A helical minibinder against a DUF736 domain-containing protein

The starting design is a 69-residue, three-helix minibinder that lies across several strands and loops of its target, a DUF736 domain-containing protein from Nitrobacteraceae. All structures and binding outcomes described here are computed predictions, not experimental measurements.

Target sequence: MIIGNFTYDKKADTYAGDITTLTFQRGEVQIRPAEKTGAAKEPDYRIVTQTPNGTVEFGAAWDRKSEAGKSFLSVQIDDPALGEPLNAALFVTENGKGATLIWSRYKKKTVSD

Starting design: GNADEEEIIEVFADFLRFMAREEAEEAGDEDDEWDDETEADIRREAREMLRYLQRNYSTRQLRRILGLD

Predicted structure:
């Protein structure tokens, strides 16, 4: 499911756009480089939006590479209105100026027994 | 053809593998055991991701969206 569309600014290494699902709709979303501290598993990007009360961070992203060598961002967002964190993949389009956020519901197998 | 679809499926599968590993680490199951059933489930979901998108997008359009061409 496509849930977001972004413009990519190569000079700033920043994505700007929107995220829209049935229950979550946010414009003025930015995916911008995170400061590197050297911590393990630190995000490569932070995801923010603008509110009347200022900038709110609600997600993070990590650089990943497919086995075919295609780079993408693994995106995670969370908010009290979400029942669980939302995970999606962000792919830069062929022309390098856009990016598309694609979501799929993956559930690990039940281990109850 | 099928090779073009398989590349898309592999990209989606790599994303799903990342998600599955992150869930395992958060649950404290970081022993890195990766059985055949987990891999089959991931590839099945990756194929379903592709089929869902193909309702409205051609394989060529999806490759452009994914930056594969």
């Amino acid at each position: 499911m496509i849930i977001g569309n972004f413009t990519y600014d190569k000079k700033a290494d920043t994505y700007a756009g929107d995220i829209t699902t049935l229950t979550f709709q946010r414009g003025e979303v930015q995916i911008r480089p995170a400061e590197k501290t050297g911590a393990a598993k630190e995000p490569d990007y932070r995801i923010v939006t603008q509110t009347p009360n200022g900038t709110v961070e609600f997600g993070a992203a990590w650089d990943r590479k497919s086995e075919a060598g295609k780079s993408f961002l693994s995106v995670q967002i969370d908010d009290p209105a979400l029942g669980e964190p939302l995970n999606a993949a962000l792919f830069v389009t062929e022309n390098g100026k856009g990016a598309t956020l694609i979501w799929s519901r993956y559930k690990k197998k039940t281990v109850s027994d | 053809g099928n090779a073009d679809e398989e590349e898309i499926i592999e990209v989606f599968a790599d994303f799903l593998r990342f998600m599955a590993r992150e869930e395992a680490e958060e649950a404290g199951d970081e022993d890195d055991e990766w059985d055949d059933e987990t891999e089959a489930d991931i590839r099945r979901e990756a194929r379903e991701m592709l089929r869902y998108l193909q309702r409205n997008y051609s394989t060529r359009q999806l490759r452009r969206i994914l930056g594969l061409d």

The binder's first helix sets V11, F15 and F18 against target strand residues that include F91, F72, A88, A89 and R64. Binder L16, M19 and A20, together with I42 and E45 from the second helix, gather around the target's loop residue Y106. Further along the second helix, Y52 and L53 meet the target's N-terminus, while the third helix and tail reach target K70, F91, E94 and T100. Each round mutates the running best, initially this design, and is compared with it. Mutations always refer to the binder.

Round 1 introduces L53M and R64L, and the pair is predicted to diminish binding. In the second helix, L53 lies against target M1, I2 and I102, whereas methionine retains only I2. In the third helix, leucine keeps the backbone hydrogen bond to target E94 but loses the arginine's packing against it. Either loss could be responsible, and the starting design remains the running best.

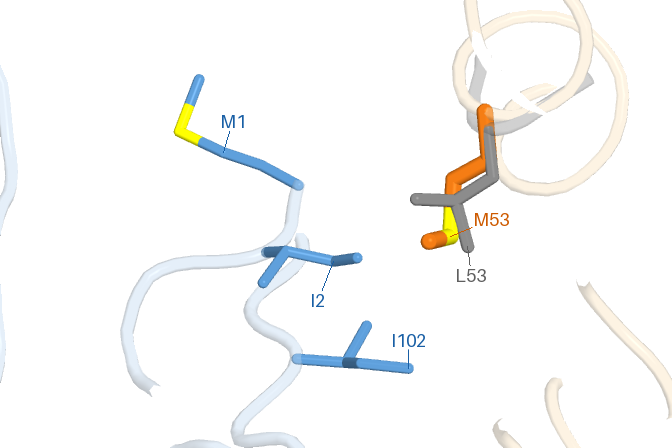
L53M beside target M1, I2 and I102, with the old side chain in gray, the new one in orange and target residues in blue. The close-ups each come from a single predicted structure, whose polar contacts are dashed; the description keeps to bonds found in a majority of the models.

Round 2, with L16A and M49V, comes out behind in the prediction. Alanine in the first helix hardly reaches target Y106, which the leucine contacts well, and binder I42 also loses hold of that ring. Valine in the second helix still meets target S104, as the methionine does. Thinner hydrophobic cover on Y106 is a plausible cause, although the mutations are not tested separately. Both are dropped.

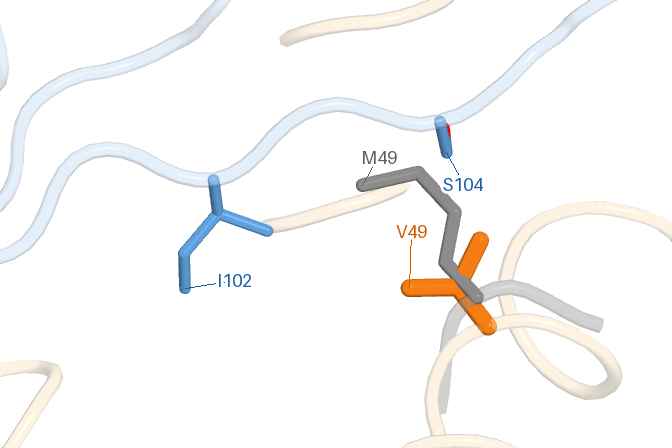
M49V with target I102 and S104.

In round 3, L53E and I65M together are predicted to boost binding. Glutamate gives up the leucine's contact with target I102 but stays against M1 and I2 and hydrogen bonds to their backbone. A carboxylate suits the start of a chain, where backbone amino groups can be free to donate. In the third helix, M65 keeps the isoleucine's contact with target T100, adds a backbone hydrogen bond to it and extends to I2. The credit cannot be divided, and both mutations enter the running best.

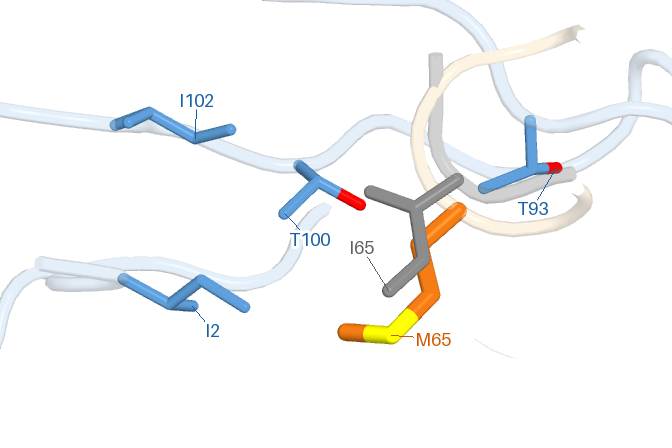
I65M among target I2, T93, T100 and I102.

Round 4 tests F15H, which falls behind in the prediction. Histidine occupies the same first-helix site as phenylalanine, against target A88 and A89, while neighbouring binder D14 loses its hydrogen bond to the backbone of target E67. Alanine side chains offer no hydrogen-bonding partners, so a polar ring may be poorly compensated for leaving water. F15 stays.

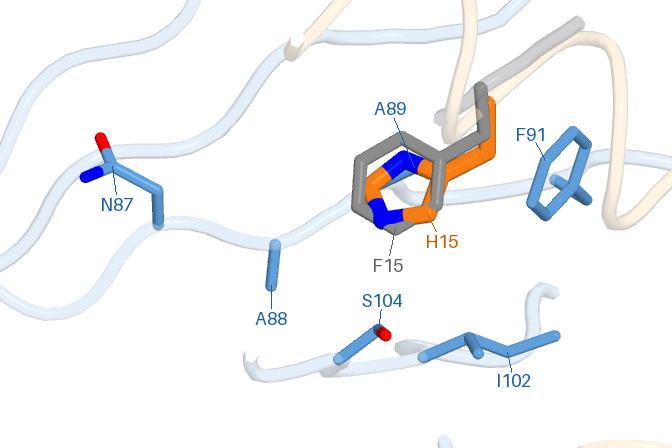
F15H with target N87, A88, A89, F91, I102 and S104.

F12W, in round 5, is predicted to diminish binding. Both aromatic side chains reach from the first helix to target I102, so the larger ring finds no new partner, and binder L68 loses contact with target K70. The added bulk may disturb the seating of the tail, though the local contacts do not explain the result. The mutation is discarded.

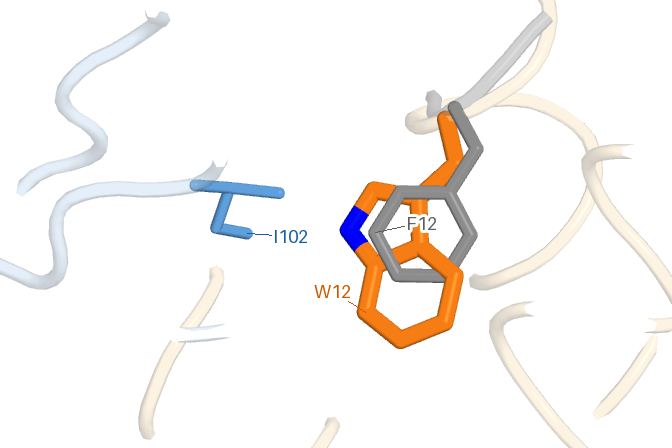
F12W next to target I102.

Round 6 makes F18V, and the design comes out ahead in the prediction. Valine preserves the phenylalanine's contacts with target R64 and F72 but releases S74. Binder E22, one helical turn away, now forms a salt bridge with target R64 and a hydrogen bond to S74. Removing the ring appears to let the glutamate reach these polar partners, outweighing the contacts that binder D14 loses with target E67. V18 is carried forward.

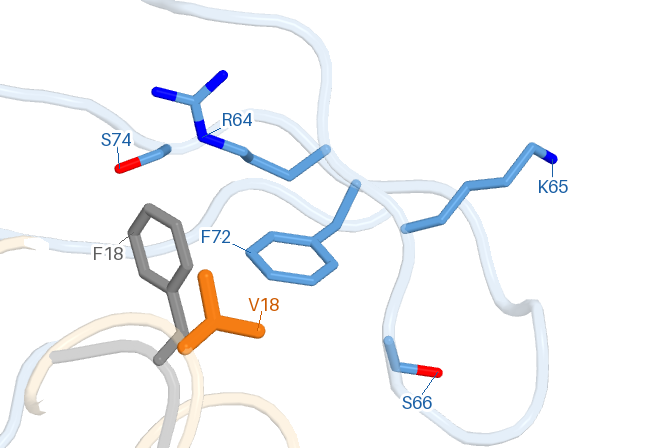
F18V with target R64, K65, S66, F72 and S74.

Round 7 combines E23Q with R64K and leaves predicted binding essentially unchanged. Glutamine in the first helix trades a salt bridge with target K107 for packing against that lysine and hydrogen bonds to the backbone of Y106 and K108. Lysine at binder position 64 engages target E94 as the arginine does. Elsewhere, binder E45 loses its hydrogen bond to target S104. Gains and losses seem to cancel, and the running best stands.

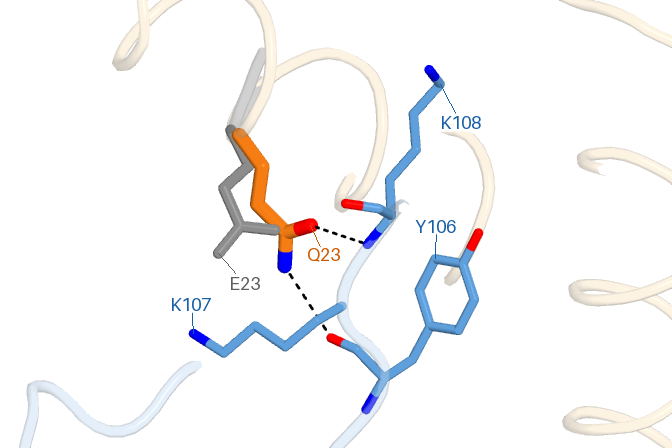
E23Q alongside target Y106, K107 and K108.

In round 8, R17Y and E53M are predicted to diminish binding sharply. R17, in the first helix, only grazes target E67, and tyrosine finds no lasting partner. Methionine at position 53 touches target I2 and I102 but cannot make the glutamate's hydrogen bonds to the backbone of M1 and I2. Binder V11, F12 and A20 also shed contacts. Losing the N-terminal anchor is a likely contributor, though R17Y may share the blame. Neither is kept.

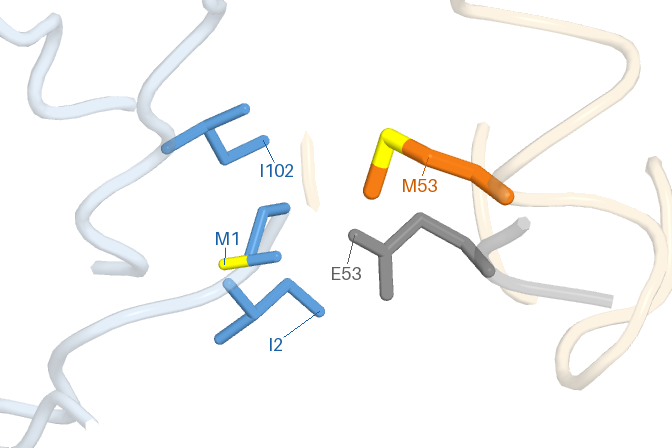
E53M with target M1, I2 and I102.

Round 9 pairs M19V and E25K in the first helix, and the result comes out behind in the prediction. The shorter valine loses the methionine's contact with target N87 and only brushes Y106. Lysine replaces a salt bridge to target K41 with two positive charges side by side. Binder E22 also loses its hydrogen bond to target S74. Shorter reach and charge repulsion could each be costly, and both mutations are set aside.

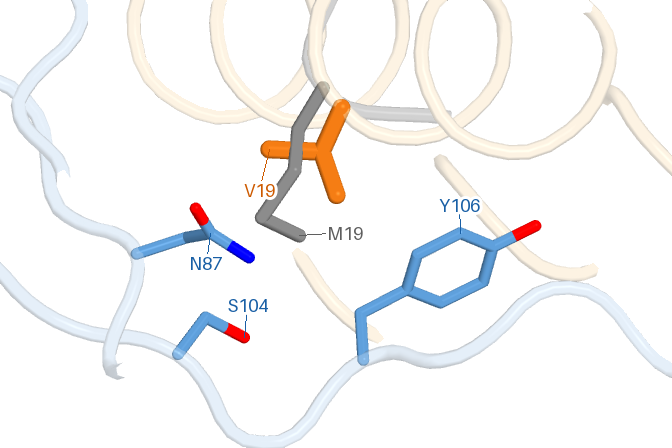
M19V near target N87, S104 and Y106.

E23Y and I42W, in round 10, are together predicted to diminish binding. Tyrosine leans against target Y106 but forfeits the glutamate's salt bridge with K107. Tryptophan in the second helix abandons the isoleucine's place against Y106 and makes only glancing contact with target K109. Binder L16 loses Y106 too, suggesting that the large rings disrupt the aliphatic packing around it. The running best is unchanged.

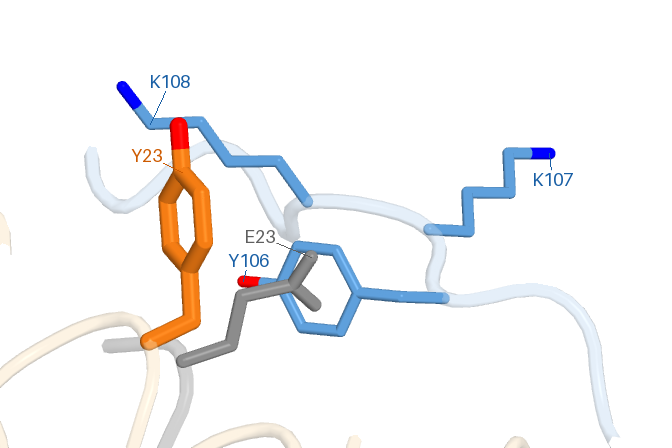
E23Y with target Y106, K107 and K108.

Round 11 brings W34Y, which trails in the prediction. From the loop between the first two helices, tryptophan rests against target K108, a natural pairing of a broad aromatic face with a lysine side chain. Tyrosine leaves K108 and scarcely meets target E67. Binder E23 also exchanges its salt bridge with target K107 for a hydrogen bond to the K108 backbone. The larger ring seems to hold this target loop better, and W34 is retained.

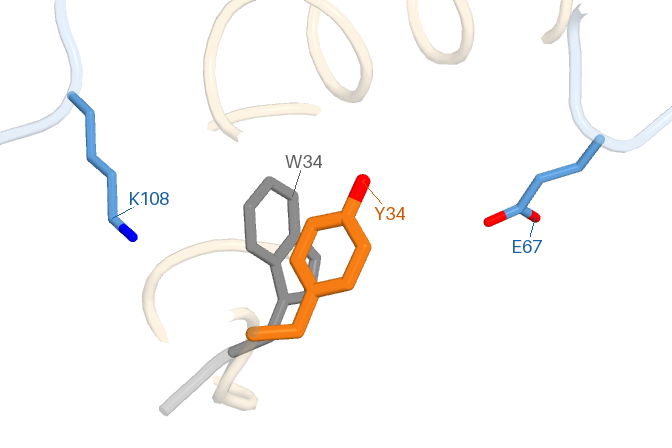
W34Y with target E67 and K108.

Round 12 applies F15A and V18I, a combination predicted to boost binding. Alanine leaves the phenylalanine's site on target A88 and A89 and touches F72 instead, while binder M19 takes over both target alanines. Isoleucine keeps the valine's contacts with target R64 and F72 and supplies slightly more hydrophobic surface. The first helix apparently repacks with a nonpolar side chain still covering A88 and A89, which would distinguish this change from F15H. Neither mutation is isolated, and both join the running best.

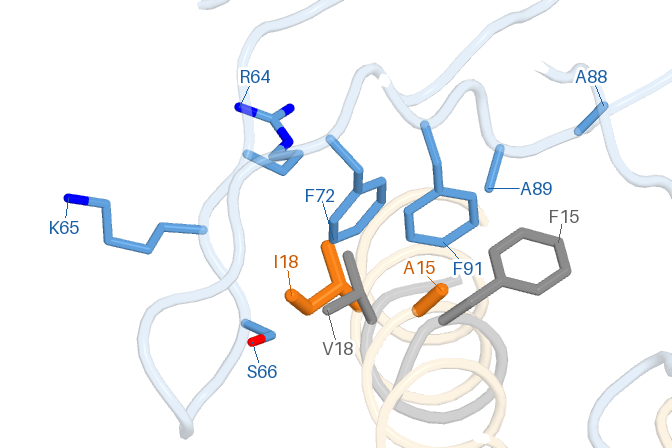
F15A and V18I with target R64, K65, S66, F72, A88, A89 and F91.

In round 13, I42W alone comes out far behind in the prediction. This time tryptophan does contact target Y106, as isoleucine does, but binder E45 loses that tyrosine, and binder E33 and T38 lose their contacts with target K108. Taken with round 10, this suggests that the site cannot accept so large a side chain without displacing its neighbours. I42 stays.

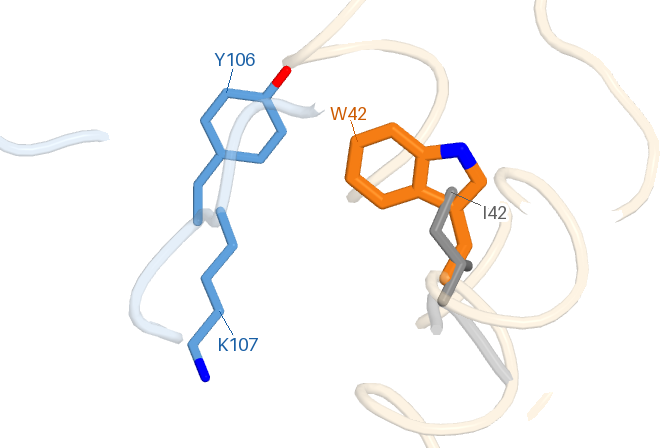
I42W beside target Y106 and K107.

Round 14 changes the binder's C-terminal residue with D69N, which is predicted to boost binding. Aspartate and asparagine alike sit at the very edge of contact with target E94, and nothing shifts elsewhere, so the contacts offer no explanation. Removing a negative charge near that glutamate may ease repulsion. N69 becomes part of the running best.

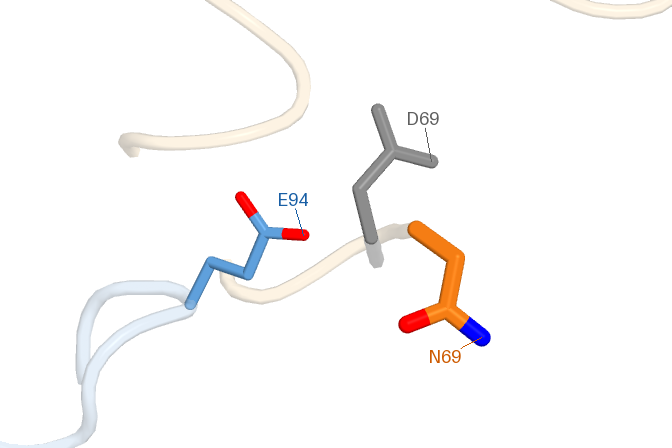
D69N near target E94.

With Y52D, round 15 comes out behind in the prediction. The tyrosine lies against target M1, whereas aspartate leaves it and forms a salt bridge with target R105. An ion pair that must compete with water probably does not repay the lost packing between ring and methionine. Y52 is kept.

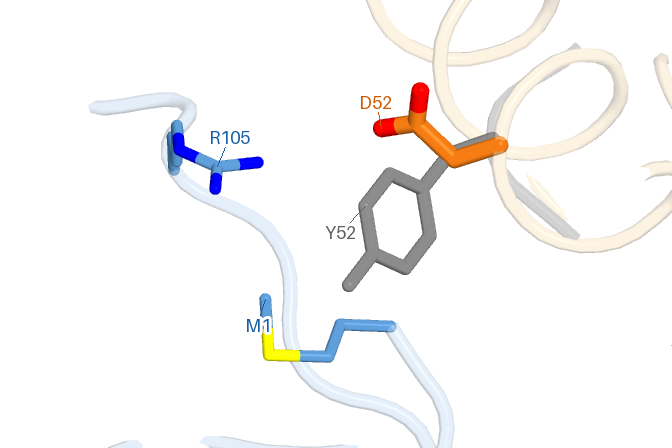
Y52D with target M1 and R105.

Round 16 tries E26R, and predicted binding stays about level. Glutamate in the first helix is only marginally in touch with target Q76, and arginine is similarly remote from Q76 and N87. Tolerance of a charge reversal fits a position at the rim of the interface. The mutation is not adopted.

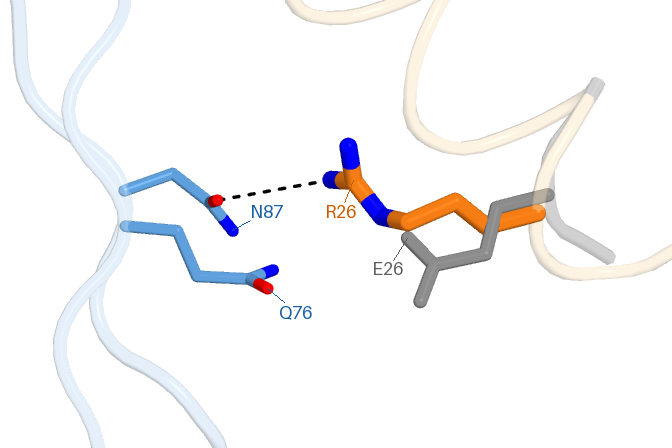
E26R with target Q76 and N87.

The best design overall is the one from round 14, which differs from the start by F15A, F18I, L53E, I65M and D69N. It comes out far ahead of the starting design in the prediction, and its interface is modelled with confidence.

Final design: GNADEEEIIEVFADALRIMAREEAEEAGDEDDEWDDETEADIRREAREMLRYEQRNYSTRQLRRMLGLN

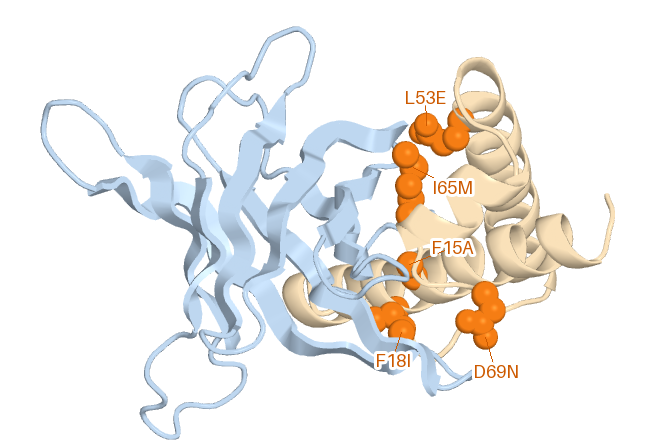
The whole final complex, with the target in pale blue, the binder in pale orange and side chains that differ from the start as orange spheres.

Along the target's strands, the predictions favor nonpolar side chains that do not crowd the first helix: binder V11 against target F91, F12 against I102, A15 and I18 together against F72, and M19 over A88 and A89. A modest aliphatic residue at binder position 18 appears to leave E22 room to engage target R64 and S74. At the target's N-terminus, they favor binder E53 hydrogen bonding to the backbone, with Y52 against target M1 and M65 against I2 and T100. Around target Y106 they favor binder L16 and I42, with W34 against target K108. Acidic binder residues E25, E23 and E37 complement target K41, K107 and K109, and an uncharged side chain is preferred at position 69, near target E94.

The predictions disfavor tryptophan at binder position 12 and especially 42, histidine at 15, tyrosine at 34 and aspartate at 52. With less certainty, because these mutations appear only in pairs, they also argue against methionine at 53, shorter side chains at 16 and 19, and a positive charge at 25 facing target K41.